Minibinder variants against a phage-related putative DNA-binding protein

The target was a phage-related putative DNA-binding protein from Alcaligenaceae, possibly one domain of it.

Target sequence: MTKPKTSAAEIKRHELLLGVEDHARTILVEHGIAADVADQVAIAIADHLAQDWGGQYVVIPTDYHYKIAQRDIHLCRSFTGDFTALAKAAGMTESGARKMYNRFRRYWTAVNQGRLFD

Starting binder sequence: MSSREQARLALRIFSRLIRSVRRRMRRRGYSDDEVDRVIAALARAFTKAVVARTRNGDVRRALRRAERRVRREIRRRRRRR

In silico complex, binder last:
């Protein structure tokens, strides 16, 4: 066995998934899709790809956006607009909490599915 | 933009994304089998994401045809090995 199938392969897959989201977002915007819709669609594409790809490796991350810890998802769902409180509860800086919340918003919007090609 | 113009746009985006990912994977040293598996999954993922977000029948039909074409091409390459 010349290369372990563990960390090196996972790094390559992780980088590929990040690249797919980025490419999809960029291409959608270039073709006139509104940035927020392009974000939603790009996230959904990467999510579905991770699921299909992860089904071959049950324990491997199956969803790009499930990297958000379940506790952090819970905190974001109950967010009232107070980023100082969110940061304290999540154990991060206020800047980090804002970034986490923006990522959560993209995830939550994808669940609610903005319309495309209508 | 007409229904058919939207379908052509969807296909253009689909094709560009597939090409970009294939190129990236080959540059990173993925095998032909690995590339084929990811491209098939990506075609399905793209189709699922768009179909869930449109009521345009032309878009749905065009993407389903494109996904089928990707699968057929992959099977053809496998037989040639």
């Amino acid at each position: 066995m010349t290369k372990p199938k563990t960390s090196a392969a996972e790094i390559k897959r992780h980088e590929l998934l990040l690249g797919v989201e980025d490419h999809a977002r960029t291409i959608l915007v270039e073709h006139g899709i509104a940035a927020d819709v392009a974000d939603q669609v790009a996230i959904a594409i990467a999510d579905h790809l991770a699921q299909d790809w992860g089904g071959q490796y049950v324990v491997i991350p199956t969803d790009y956006h499930y990297k958000i810890a379940q506790r952090d998802i819970h905190l974001c769902r109950s967010f009232t607009g107070d980023f100082t409180a969110l940061a304290k509860a999540a154990g991060m800086t206020e800047s980090g909490a804002r970034k986490m919340y923006n990522r959560f918003r993209r995830y939550w919007t994808a669940v609610n599915q903005g319309r495309l090609f209508d | 933009m007409s229904s058919r113009e939207q379908a052509r746009l969807a296909l253009r985006i689909f094709s560009r994304l597939i090409r970009s990912v294939r190129r990236r994977m080959r540059r990173r040293g993925y095998s032909d089998d690995e590339v084929d598996r990811v491209i098939a999954a990506l075609a399905r993922a793209f189709t699922k994401a768009v179909v869930a977000r449109t009521r345009n029948g032309d878009v749905r039909r065009a993407l389903r045809r494109a996904e089928r074409r990707v699968r057929r091409e992959i099977r053809r390459r496998r037989r040639r090995r």

All structures, and all effects of edits on binding, were computed rather than measured.

The first variant changed the binder's tyrosine 30 to glutamine and valine 59 to tryptophan, and was expected to reduce affinity greatly. Tyr30 had packed and hydrogen-bonded with the target's Lys12, and Val59 had rested against target Phe117. The variant could not be placed reliably, leaving the cause uncertain.

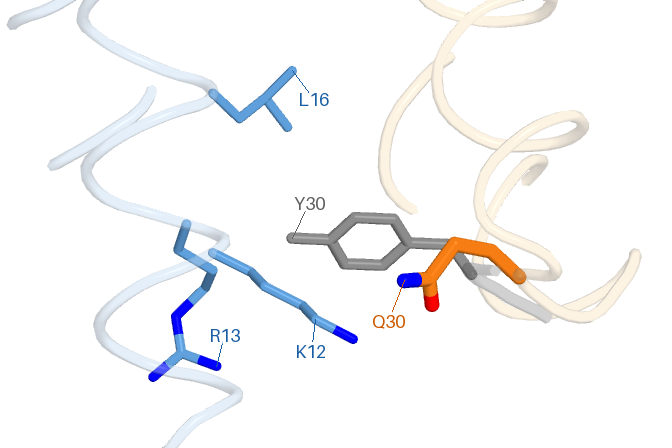
Tyrosine 30 to glutamine near target Lys12 and Leu16, with the old side chain gray, the new one orange and target residues blue. Here and below, any dashes link polar atoms that lie close in one sampled model; the description keeps to bonds found in a majority of the models.

Changing arginine 12 to methionine and arginine 53 to isoleucine also brought a large predicted loss of affinity. Met12 settled against the target's His31, but Ile53, while still touching target Leu116, lost arginine's contact with Gln113 and its hydrogen bonds to the target backbone. A looser hold on the target's tail may have outweighed the new packing.

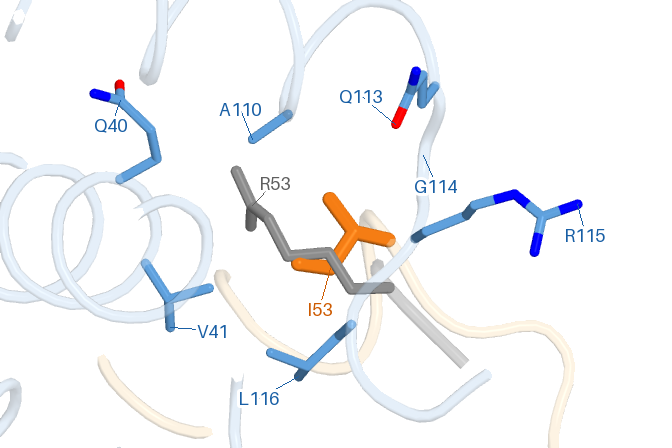
Arginine 53 to isoleucine near target Ala110, Gln113 and Leu116.

Leucine 9 to asparagine with arginine 28 to glycine was expected to reduce affinity sharply. Leu9 had lain against the target's His31 and Phe117, rings that the polar asparagine only grazed. Position 28 also lost its backbone hydrogen bond to target Lys12.

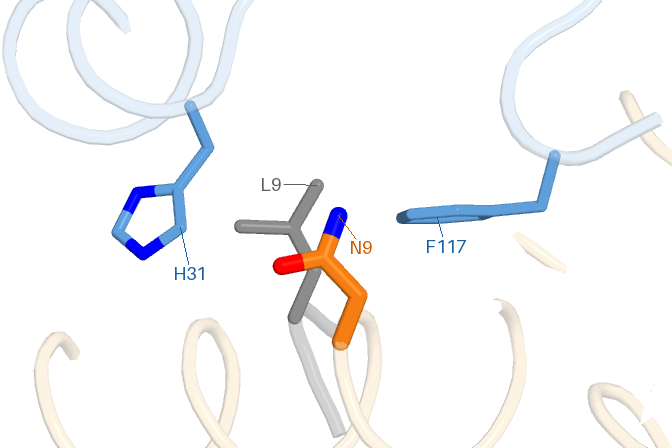
Leucine 9 to asparagine beside target His31 and Phe117.

Predicted affinity fell steeply with glutamine 6 to lysine and arginine 37 to glutamate. Binder positions 6, 9 and 10 all lost their packing against the target's Phe117, whereas position 37 remained peripheral. Uncovering that hydrophobic ring was a plausible cost.

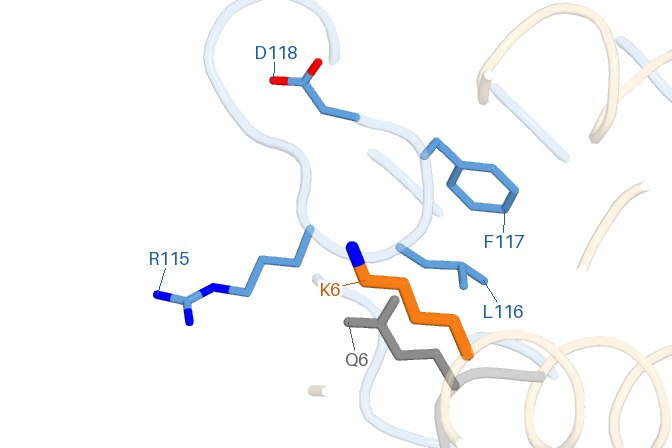
Glutamine 6 to lysine near target Phe117 and Asp118.

Isoleucine 13 to valine plus leucine 17 to histidine was expected to reduce affinity greatly. Together the original residues had covered the target's His23, Ala24, Ile27, Leu28 and His31. No dependable complex emerged, but a shorter side chain and a more polar one probably suited this largely nonpolar helix face poorly.

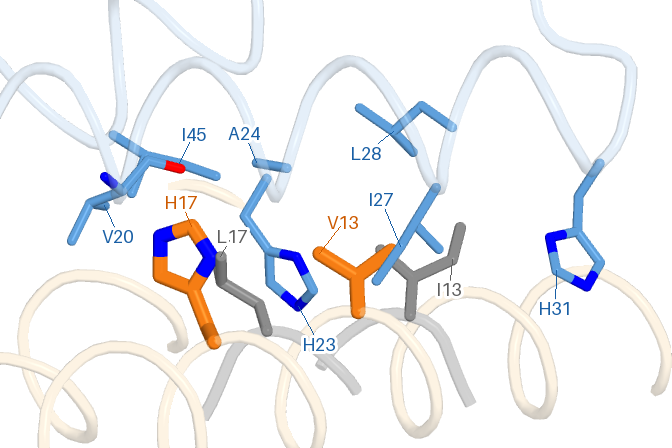
Leucine 17 to histidine and isoleucine 13 to valine near target Ala24, Ile27 and Leu28.

A variant with leucine 17 to glutamine and methionine 25 to tyrosine likewise had much lower predicted affinity. Leu17 had met the target's His23, Ala24 and Ile27, and Met25 its Leu16. Burying an amide or fitting a rigid ring may have been costly, though the new contacts could not be established.

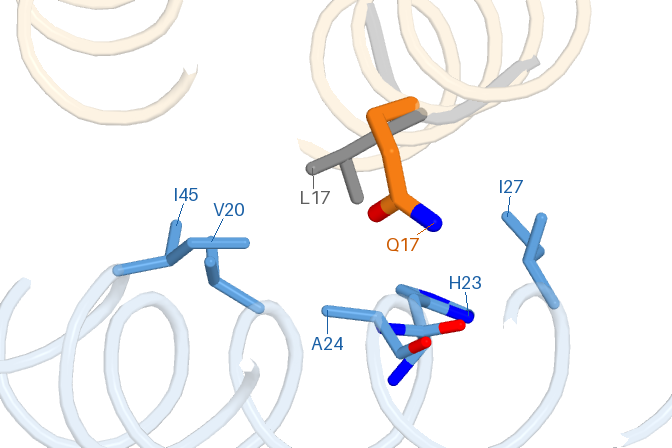
Leucine 17 to glutamine, overlaid on the earlier design's pose, near target His23, Ala24 and Ile27.

Tyrosine 30 to phenylalanine with alanine 41 to leucine was expected to enhance affinity, and both edits were carried forward. Phe30 still lay against the target's Lys12, without the hydroxyl's hydrogen bond. Where alanine had hardly reached the target, Leu41 packed against its Leu49, Asp52 and Trp53. Filling that space plausibly helped, although neither edit was tested alone.

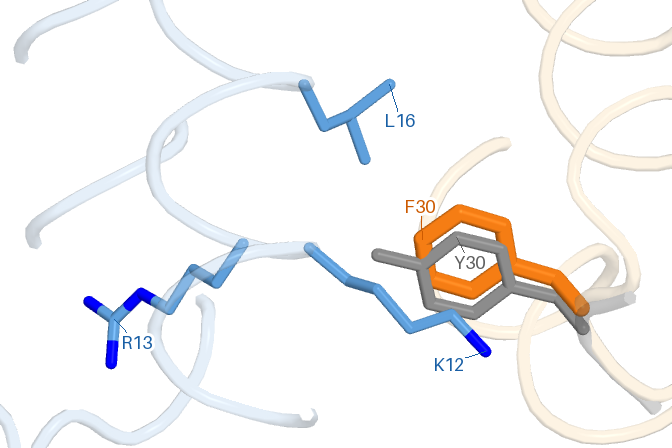
Tyrosine 30 to phenylalanine beside target Lys12 and Leu16.

The next variant combined glutamine 6 to glutamate, phenylalanine 30 to tyrosine, glutamate 34 to lysine and leucine 42 to valine, and its predicted affinity was far below that of the best design so far. Gln6 had hydrogen-bonded to the backbone of target Asp118, a residue that glutamate might repel. Glu34 and Leu42 had made little or no contact. Without a trustworthy structure, the cause stayed open.

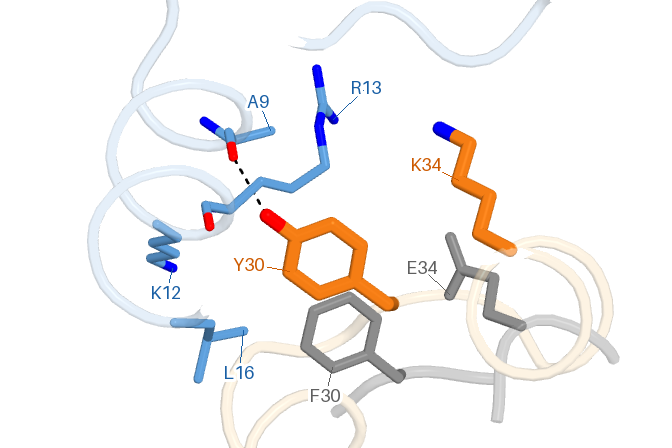
Phenylalanine 30 to tyrosine and glutamate 34 to lysine near target Lys12 and Arg13.

Isoleucine 13 to methionine, arginine 37 to glutamate, leucine 41 to glutamate and arginine 53 to methionine were together expected to reduce affinity severely. The binder's placement became uncertain. One likely liability was Glu41, a negative charge where leucine had met the target's hydrophobic Leu49 and Trp53 and acidic Asp52.

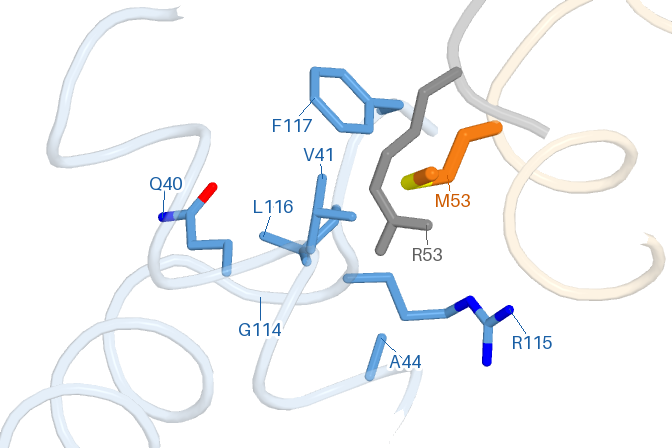
Arginine 53 to methionine near target Arg115, Leu116 and Phe117.

Lysine 48 to arginine with valine 51 to serine lowered predicted affinity. Arg48 kept the salt bridge to target Asp52 and added a hydrogen bond to His48, while position 51 made no lasting contact either way. These local contacts did not explain the loss. Elsewhere, the binder's Ile13 and Thr54 lost contacts with the target's tail, which may have mattered more.

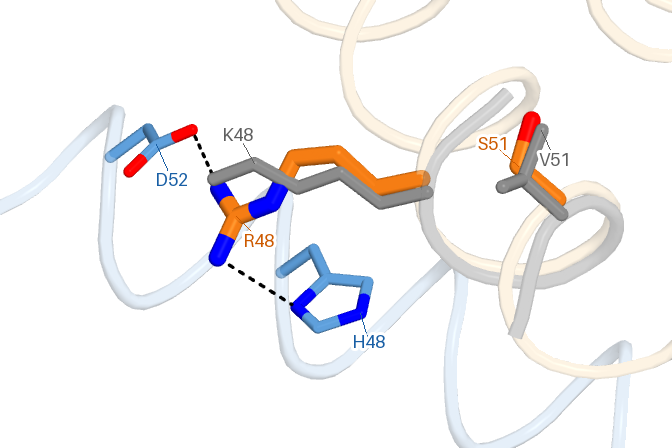
Lysine 48 to arginine and valine 51 to serine with target His48 and Asp52.

A large reduction in affinity was expected from alanine 45 to arginine, arginine 53 to phenylalanine, threonine 54 to leucine and arginine 55 to asparagine. Ala45 had nestled against the target's Ile45, His48 and Leu49, probably leaving little room for arginine. Leucine also lacked the hydroxyl of Thr54, a residue that had hydrogen-bonded to the target's tail. No reliable model was available to check either explanation.

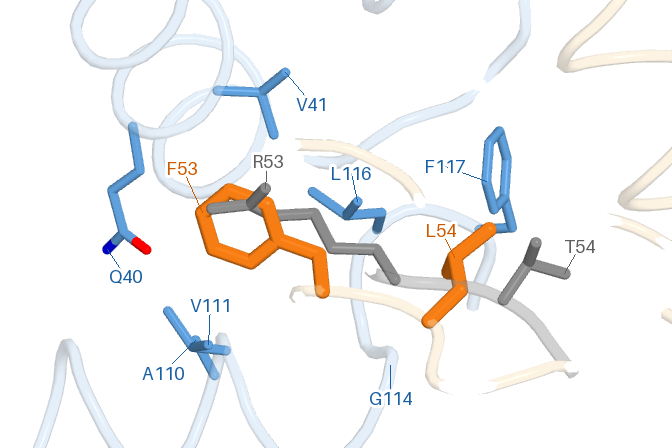
Arginine 53 to phenylalanine and threonine 54 to leucine near target Leu116 and Phe117.

Combining isoleucine 13 to leucine, leucine 41 to lysine, arginine 44 to leucine and valine 59 to isoleucine cut predicted affinity drastically. The new interface was unresolved. Lysine may have suited the target's Leu49 and Trp53 poorly, and even the conservative edits reshaped side chains that had touched target Phe117.

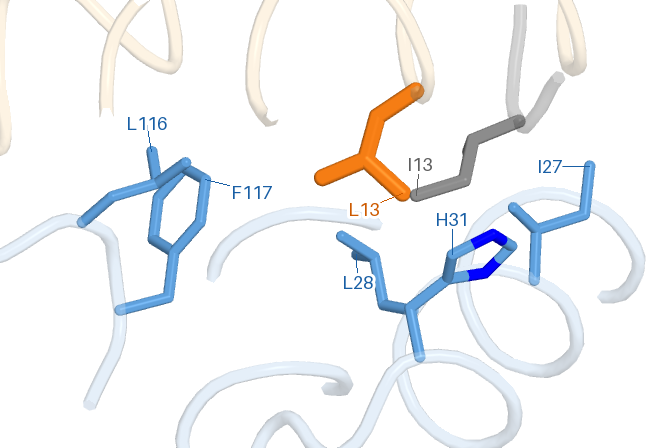
Isoleucine 13 to leucine near target Ile27, Leu28, His31 and Phe117.

Glutamine 6 to lysine, arginine 16 to glutamate, serine 20 to leucine and arginine 28 to glutamate were jointly expected to enhance affinity, and this variant became the best design so far. Leu20 traded serine's hydrogen bond to target His23 for hydrophobic packing against Ile27. Glu16 gave up a salt bridge to target Glu30 but hydrogen-bonded to His31, and Glu28 swapped a salt bridge to target Glu15 for a backbone hydrogen bond to Lys12. Lys6, part of an earlier unfavorable pair, here lay against the target's Phe117 and Asp118. Fuller burial of target Ile27 may have helped, but no edit was isolated.

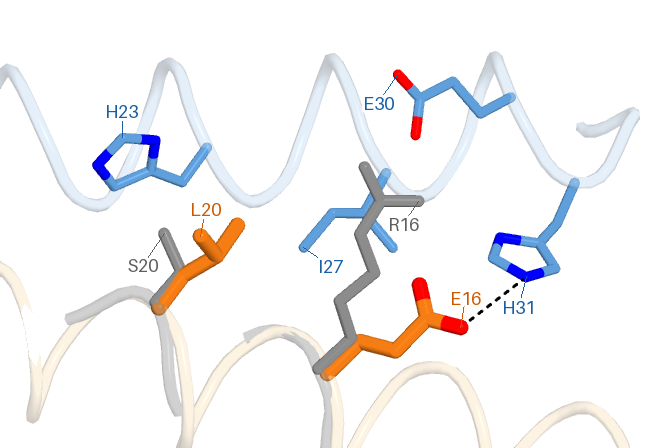
Arginine 16 to glutamate and serine 20 to leucine near target His23, Ile27, Glu30 and His31.

Arginine 37 to alanine with arginine 55 to alanine left expected affinity about unchanged, and neither edit was kept. Arg37 had only brushed the target. Ala55 retained the backbone hydrogen bond to target Asp118, and losing the salt bridge there may have been offset by less repulsion from target Arg115.

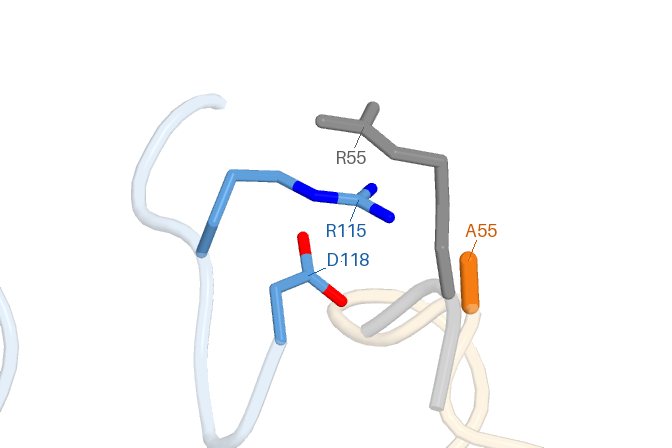
Arginine 55 to alanine beside target Arg115 and Asp118.

Isoleucine 13 to threonine, phenylalanine 30 to valine, arginine 37 to leucine and valine 38 to phenylalanine were expected to reduce affinity. Thr13 hydrogen-bonded to target His31 but no longer reached Phe117, and Val30 fell short of the target's Lys12 and Leu16. Phe38 added packing against target Leu16 and Val20, apparently too little to compensate.

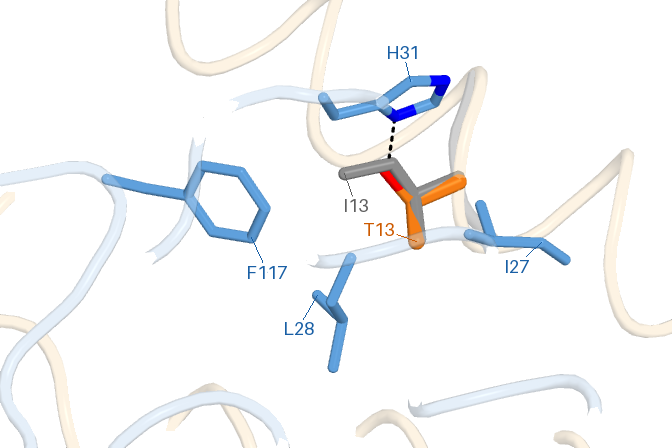
Isoleucine 13 to threonine near target Ile27, Leu28, His31 and Phe117.

Phenylalanine 30 to tyrosine with arginine 37 to glutamate was predicted to roughly preserve affinity, and was not adopted. Tyr30 regained its hydrogen bond to the backbone of target Lys12 and kept the ring's packing, while Glu37 only skimmed target Trp53. Either ring seemed acceptable, hinting that Leu41 had mattered more than Phe30 when the two arrived together.

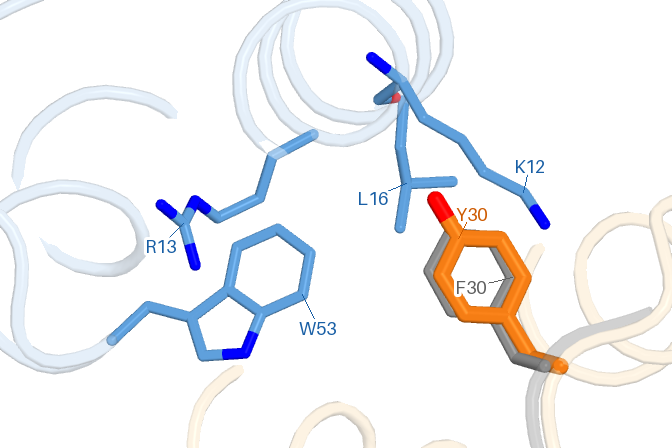
Phenylalanine 30 to tyrosine near target Lys12, Leu16 and Trp53.

The best design overall carried Lys6, Glu16, Leu20, Glu28, Phe30 and Leu41, and was expected to have far higher affinity than the starting binder.

Final binder sequence: MSSREKARLALRIFSELIRLVRRRMRREGFSDDEVDRVIALLARAFTKAVVARTRNGDVRRALRRAERRVRREIRRRRRRR

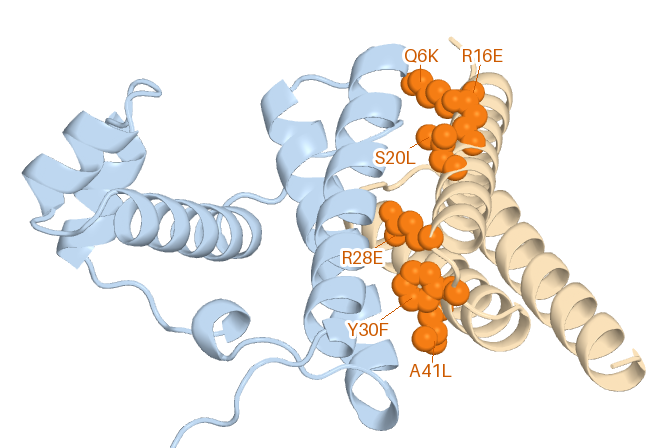
The whole final complex, with the target pale blue, the binder pale orange and side chains that differ from the start as orange spheres.

The predictions favored broad hydrophobic coverage of the target's helices, although edits always came in groups, so preferences at single positions were inferred. The binder's aliphatic Ile13, Leu17 and Leu20 surrounded target Ile27, and an aromatic ring at binder position 30 covered target Lys12 and Leu16. Around target Leu49, the favored arrangement was leucine at binder position 41 and a small alanine at 45. The target's tail was held by nonpolar binder residues at 9, 10, 13, 50 and 59 around Phe117, and by hydrogen bonds from binder residues 53 to 56.

Binder positions 37 and 55 appeared tolerant of change. The predictions disfavored variants that put polar or charged side chains at binder positions 9, 13, 17, 41 or 45, removed the ring at 30, replaced Arg53, or loosened the packing around target Phe117, even when new contacts appeared elsewhere.